Mutations in a minibinder against a 4'-phosphopantetheinyl transferase superfamily protein

The target was a 4'-phosphopantetheinyl transferase superfamily protein from Actinomycetota.

Target sequence: MRDVLARTPGMIDRLFCSGEQAYAETSADPARPYAARFAAKEAVLKSLGLGLGGMRFTEIEVVRFADGHPELVLHGEAADVAKTHGAGRFLISLSHTDTLAQAMVVALAS

Starting binder sequence: SLTYDDRLAAARRAFAGVPGVESVDLAFVAEDSSDPMSLDHFPISPSDARELAEALERSARRALRLLNQ

Predicted structure:
């Protein structure tokens, strides 16, 4: 993640909405929250049986609440695609090791 | 073994038969990688795999608690 974002100008804006960027840039190592959010978006696509390009990644938002728990919010066309595939809501969990980010996604019926 | 497939199978077992759950899926990303990683073939250390599996178990218990509210 870190090297991809550094090598490709504009990749951050293509993958992450402004809210996700604002959160990630408060970290001492923004690559960690960015990797977690990328994993979450991939897990959403996998949960619906979609490949890359099935949703705009900026429309799959990971939001942190004051208590620190994450939620998934789908916007625009991504919300419509999820509903068409039978998912009305998602639960998410994020975890890390020293070098890895992991996301679990639970797709819930509409 | 604590492979990606083992972790995914464990997560899916935790939610097996829970009403309203359409699917459970798992992805992971290397924080230092220069390339996009395949979500299901990225090799990880045994200690990282154990740590992720324990975190996944805690995550599943939390999600099940939320679904029962």
């Amino acid at each position: 993640m870190r090297d991809v974002l550094a090598r490709t100008p504009g990749m951050i804006d293509r993958l992450f909405c402004s809210g996700e960027q604002a959160y990630a840039e408060t970290s001492a190592d923004p690559a960690r929250p960015y990797a977690a959010r990328f994993a979450a978006k991939e897990a959403v696509l996998k949960s619906l049986g979609l490949g890359l390009g099935g949703m705009r990644f900026t429309e799959i938002e990971v939001v942190r609440f004051a208590d620190g728990h994450p939620e998934l919010v789908l916007h625009g066309e991504a919300a419509d695609v999820a509903k068409t595939h039978g998912a009305g809501r998602f639960l998410i969990s994020l975890s890390h090791t020293d070098t890895l980010a992991q996301a679990m996604v639970v797709a819930l019926a509409s | 073994s604590l492979t990606y497939d083992d972790r995914l199978a464990a997560a899916r077992r935790a939610f097996a038969g829970v009403p309203g759950v359409e699917s459970v899926d798992l992805a992971f990303v290397a924080e230092d990688s220069s390339d996009p990683m395949s979500l299901d073939h990225f090799p990880i250390s045994p200690s990282d795999a154990r740590e992720l599996a324990e975190a996944l178990e805690r995550s599943a218990r939390r999600a099940l608690r939320l679904l029962n509210q």

All structures and changes in binding were predicted by computation, and none was measured experimentally.

D25N+S34E+L39M+L56F scored far below the starting design, which remained the incumbent, the best design so far and the parent of the next mutant. In the binder's strand, neutral Asn25 lost the salt bridge to target Lys46. Loop residue Glu34 paired with target Arg7 but approached the like charge of Asp3. Binder Met39 made no lasting contact, and Phe56 lay against target Met104 as leucine had.

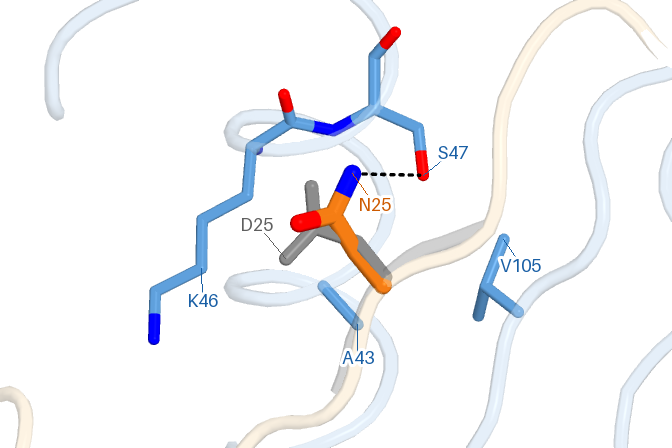
D25N near target Lys46 and Ser47, with the old side chain gray, the new one orange and target residues blue. In every panel, a dashed line is a polar contact in that particular model; some don't hold up in repeat predictions, and the text doesn't count them.

S59Q was expected to reduce affinity. Ser59, in the binder's second helix, had hydrogen-bonded to target Ser93; the longer glutamine bonded to that residue's backbone and packed against Ser93 and Met104. These added contacts did not explain the decline.

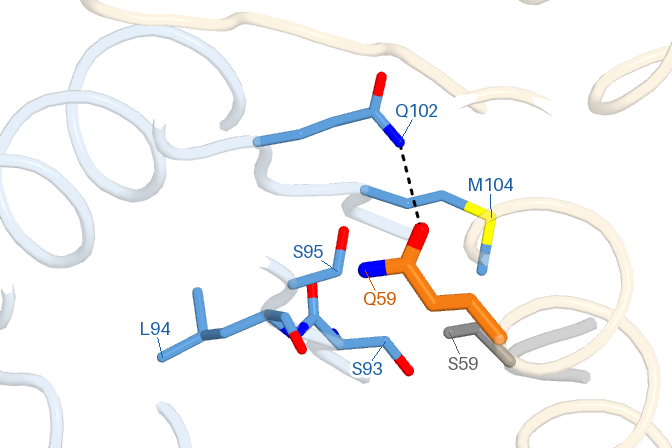
S59Q with target Ser93, Gln102 and Met104.

F15P+D25K+P36G+L52R was predicted to bind much more weakly, and could not be placed reliably on the target. Proline may have distorted the binder's first helix, where Phe15 had covered target Met104 and Val106, while Lys25 may have repelled target Lys46.

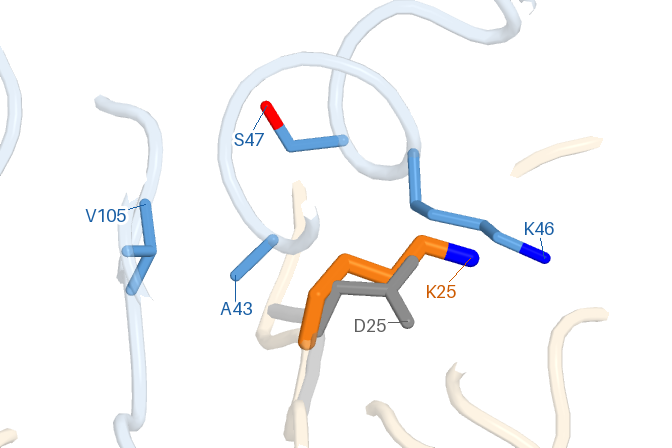
D25K with target Lys46, Ser47 and Val105.

For D48N+L52M, predicted affinity was much lower. In the binder's second helix, Asn48 still touched target Thr97 but no longer Leu100, and Met52 kept leucine's packing partners but lost its backbone hydrogen bond to target Gln102. Binder Glu51 also left target Thr97, suggesting that the helix had shifted.

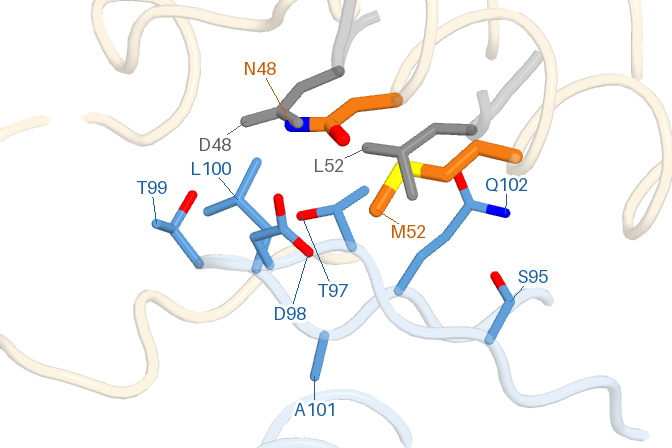
D48N+L52M with target Thr97, Leu100 and Gln102.

D35V was expected to enhance affinity and was carried forward. This binder loop position only grazed target Val4 before and after, so direct contacts offered little explanation. Removing a charge near a nonpolar side chain may have helped; elsewhere, binder Phe28 gained contact with target Leu100.

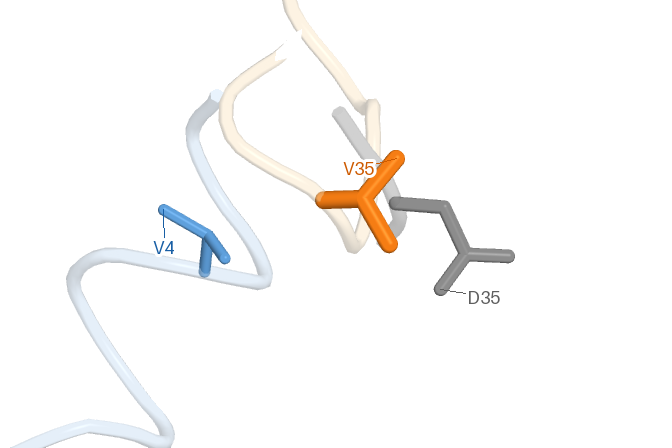
D35V with target Val4.

E22R+E31L scored far below the incumbent. Arg22, in the binder's strand, added hydrogen bonds to the backbone of target His85 and Gly86. Loop residue Leu31 kept its backbone pairing but lost glutamate's salt bridge to target Arg32 and hydrogen bond to His96. Both binder helices also lost a hydrogen bond to the target, and neither mutation could be blamed alone.

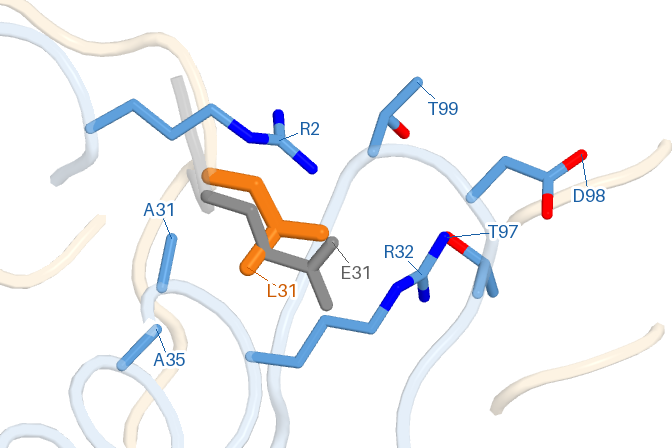
E31L with target Arg2, Arg32 and Thr99.

D25E+S59Q was expected to reduce affinity sharply. Binder Glu25 reproduced aspartate's contacts, and Gln59 reached target Gln102 and Met104. However, binder Tyr4 and Arg7 lost their hydrogen bonds to target Lys46 and Gln102, respectively, perhaps because the longer side chains crowded the first helix.

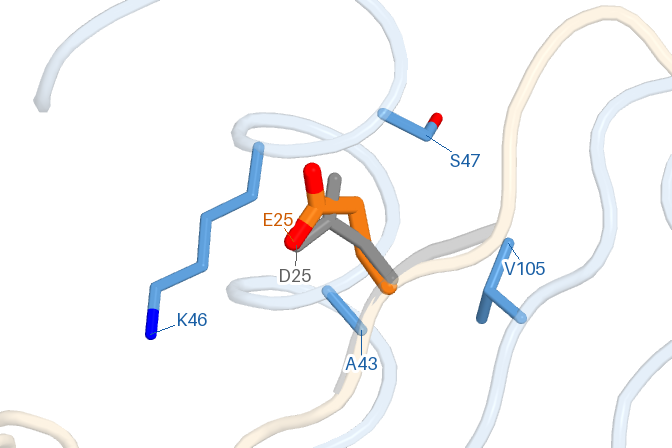
D25E with target Lys46, Ser47 and Val105.

With L26V+D32R+S33P+L52S, predicted affinity was far lower. Binder Val26 kept leucine's strand contacts, but in the loop Arg32 lost the salt bridge to target Arg2, and Pro33, lacking an amide hydrogen, lost backbone bonds to target Met1 and Val4. The small Ser52 hydrogen-bonded to target Gln102 but gave up leucine's packing there and at Thr97.

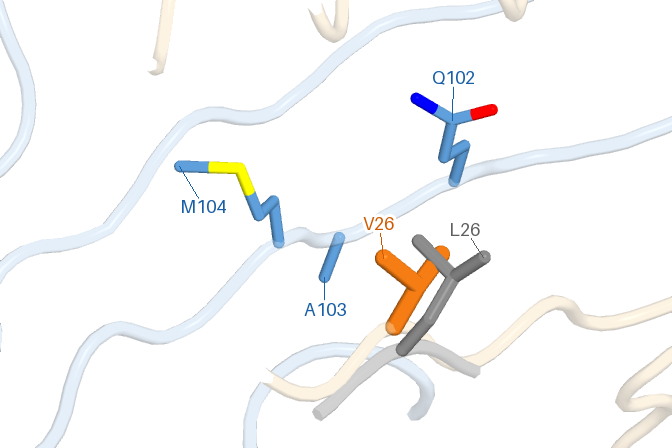
L26V with target Gln102, Ala103 and Met104.

S34D+S59Q was predicted to bind much more weakly. Binder Asp34 remained at the fringe of the interface, where target Asp3 might have repelled it. Gln59 again bonded to target Gln102 while binder Arg7 let go of it, suggesting competition for one partner.

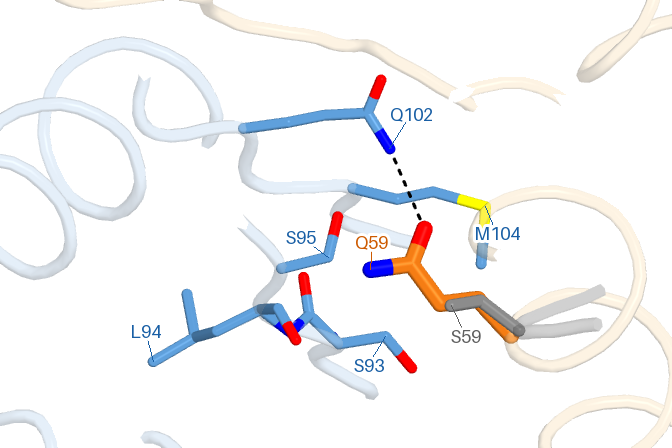
S59Q with target Ser93, Gln102 and Met104.

F28L+E31M scored above the incumbent and replaced it. Binder Leu28 lay against target Leu100 and Gln102 as phenylalanine had. Met31 gave up glutamate's polar side-chain bonds but packed against target His96, as well as Arg32, Thr99 and Leu100, and removed a negative charge near target Asp29. Leu31 had also removed that charge without reaching His96, so flexible methionine may have fitted better, although its effect was not isolated.

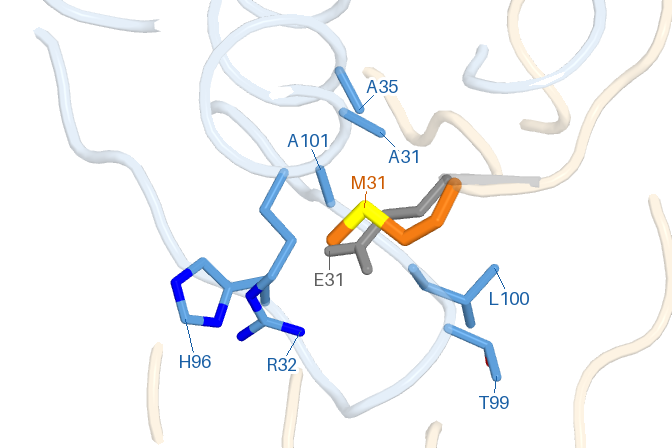
E31M with target Arg32, His96, Thr99 and Leu100.

Predicted affinity was lower for I44V+A60N. Binder loop residue Val44 still touched target Leu100, and Asn60 in the second helix, like alanine, hardly reached target Met104. Binder Met31 lost contact with target His96, but the mutated sites themselves gave no clear explanation.

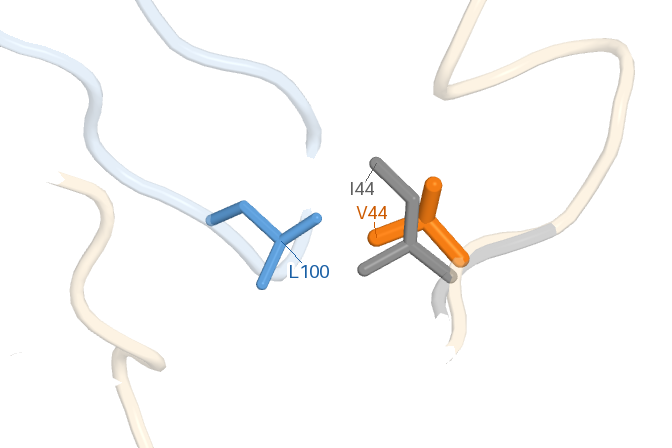
I44V with target Leu100.

V24M+L28V+M31W+S34M scored far below the incumbent and yielded no dependable binding geometry. Bulkier residues may not have fitted where binder Val24 had met target Met104 and Val106, or where Met31 had sat among target Arg32, His96 and Leu100.

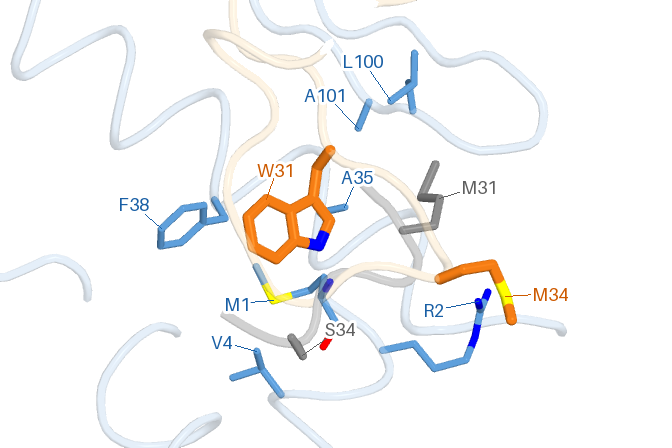
M31W+S34M, overlaid on the earlier design's pose, with target Met1, Val4 and Leu100.

S33I+I44M was predicted to bind more weakly. Binder Ile33 kept its backbone bond to target Met1 but lost the one to Val4, while Met44 stayed against target Leu100. Binder Met31 and Pro36 parted from target His96 and Val4, respectively, consistent with a rearranged loop.

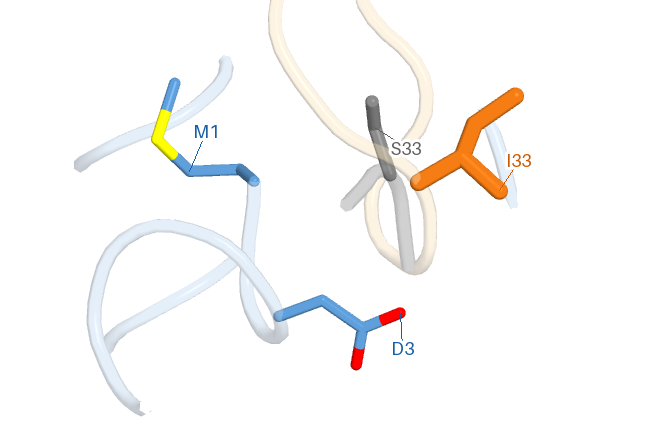
S33I with target Met1 and Asp3.

V24Y+I44L+E51T+R62T was expected to reduce affinity greatly. The large Tyr24 in the binder's strand retained target Val106 but lost Met104. Binder Leu44 and Thr51 largely withdrew from target Leu100 and Thr97, and Thr62 lost a marginal contact with target Ser93. Thinner packing at several sites probably contributed.

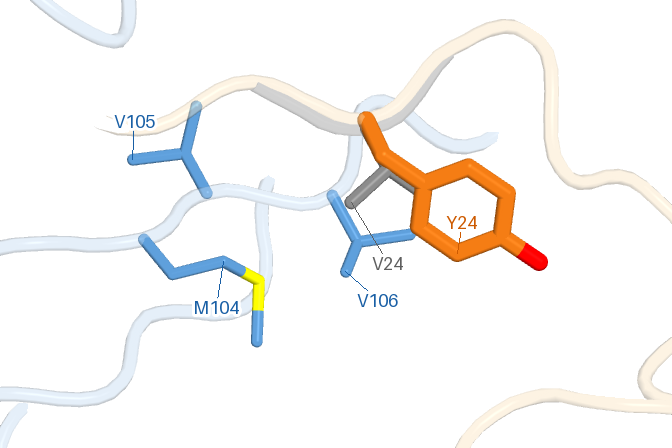
V24Y with target Met104, Val105 and Val106.

E22L+L39M left predicted affinity essentially unchanged and was not kept. Binder Leu22 exchanged packing against target Ala109 for Gly86 and Ala87 while preserving its backbone bond to Ala107. Binder position 39 again had no stable partner.

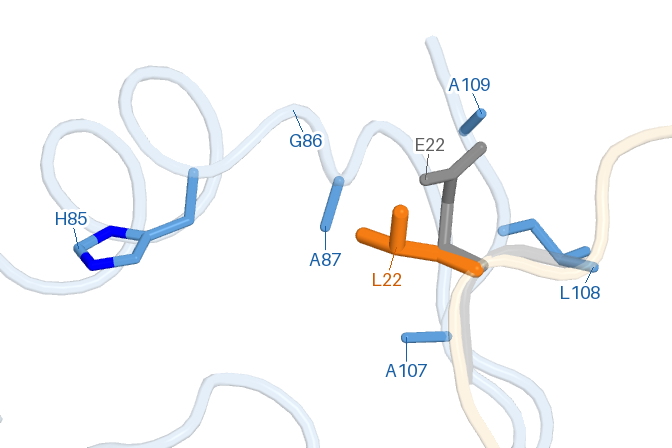
E22L with target Gly86, Ala87 and Ala107.

D32R scored about level with the incumbent, which was retained. Reversing this binder loop charge traded a salt bridge with target Arg2 for one with Asp29 and relieved the like-charge approach to Asp3. Lost loop contacts with target Val4 may have offset any benefit.

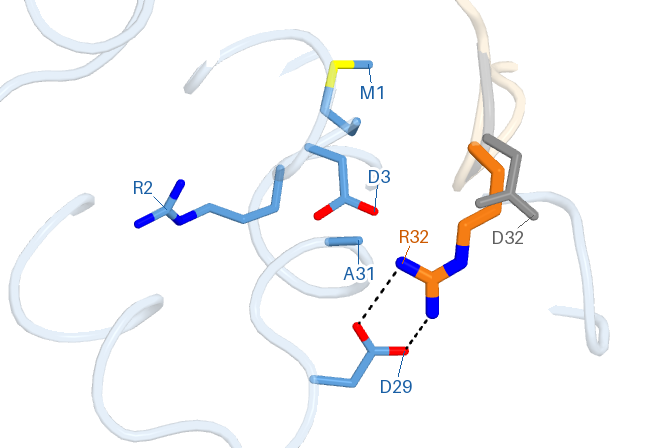
D32R with target Arg2, Asp3 and Asp29.

For F15Q+M31K+D32Y+A60G, predicted affinity was much lower, and the modelled complex was too uncertain to assign contacts. Plausibly, polar Gln15 was a poor cover for target Met104 and Val106, Lys31 was repelled by target Arg32, and Gly60 loosened the binder's second helix.

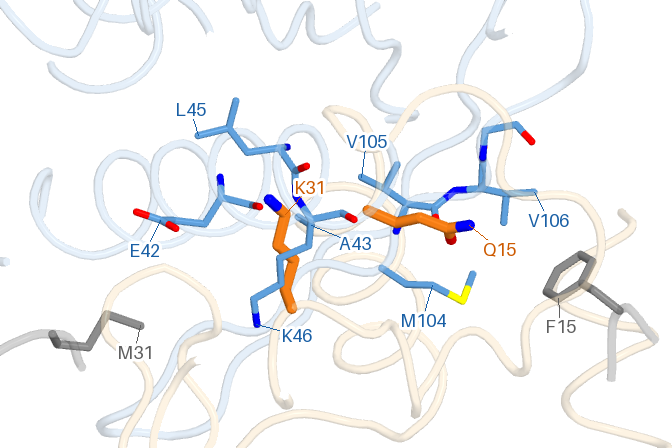
F15Q+M31K, overlaid on the earlier design's pose, with target Lys46, Met104 and Val106.

E22R+D25E+L56V+S59Q was predicted to bind more tightly and became the incumbent. Binder Arg22 hydrogen-bonded to the backbone of target His85 and lay along Gly86, Leu108 and Ala109, while Glu25 preserved aspartate's contacts. Val56 withdrew from target Met104, and Gln59 now bonded to the backbone of target Leu94, with binder Arg7 keeping its bond to target Gln102. All but L56V had appeared in lower-scoring mutants. The smaller valine may have made room for glutamine, although the background had also changed.

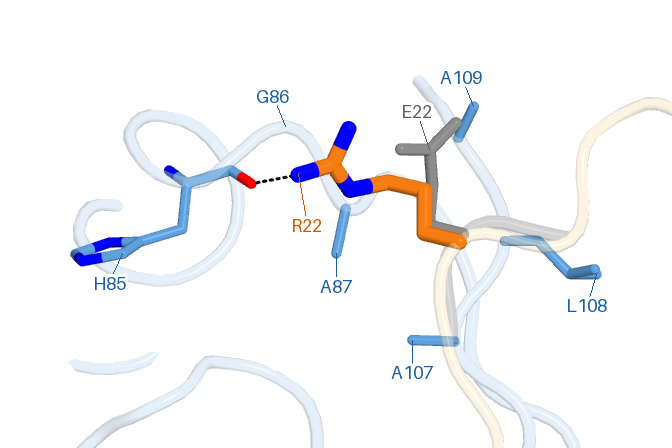
E22R with target His85, Gly86, Leu108 and Ala109.

D40R+D48E+E51L+A60D scored far below the incumbent. Charge reversal at binder loop position 40 removed a salt bridge to target Lys46, which also lost its hydrogen bonds from binder Tyr4 and Leu26. In the second helix, Glu48 gained a bond to target Thr99 but left Leu100, Leu51 lost target Thr97, and Asp60 brought a charge near the target's nonpolar Met104.

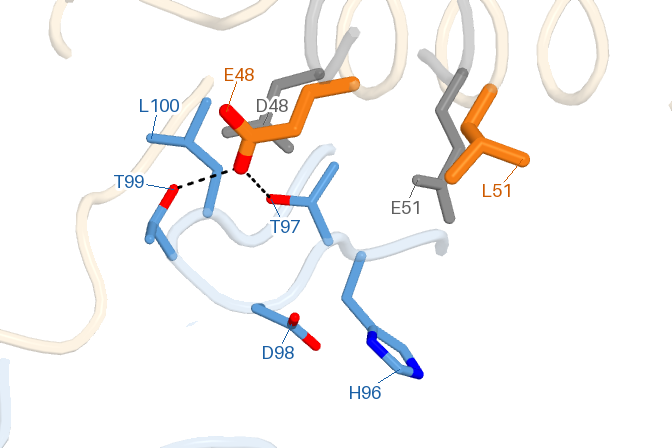
D48E+E51L with target Thr97, Thr99 and Leu100.

The best design overall carried E22R+D25E+F28L+E31M+D35V+L56V+S59Q. Its interface was modelled with confidence, and its predicted affinity was far higher than that of the starting design.

Final binder sequence: SLTYDDRLAAARRAFAGVPGVRSVELALVAMDSSVPMSLDHFPISPSDARELAEAVERQARRALRLLNQ

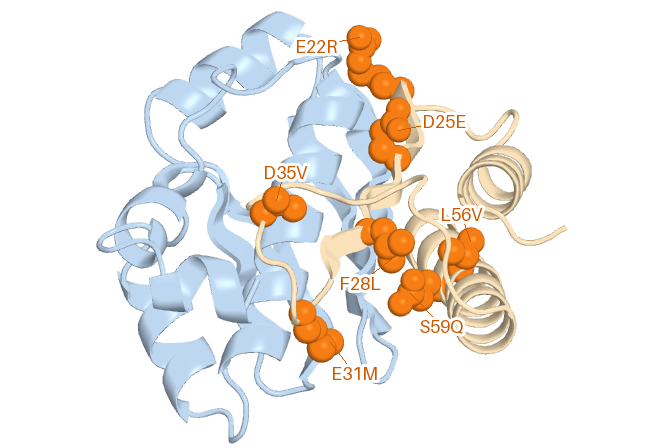
The final complex, with the target pale blue, the binder pale orange and side chains that differ from the start as orange spheres.

Overall, the predictions favored a binder strand, residues 22 to 30, paired through its backbone with target Ala101 to Ala107, followed by a loop bonded to the target's N-terminus. Along the strand, they favored modest nonpolar side chains at 24 and 26 to 29 and an acid at 25, whereas position 22 accepted arginine, glutamate or leucine. The preferred loop had flexible Met31, small Ser33 and valine rather than aspartate at 35, the only gain traced to a single mutation; position 32 tolerated either charge.

Around this core, the favored design kept binder Phe15 on target Met104 and Val106, Asp40 beside target Lys46, and Ile44, Asp48, Glu51 and Leu52 against the patch formed by target Thr97, Leu100 and Gln102. Binder Gln59 was favored only in the combination that included Val56. The predictions argued against proline at 15 or 33, bulky residues at 24, tryptophan at 31, and positive charge at 25, 31 or 40, though each of these was seen only alongside other mutations.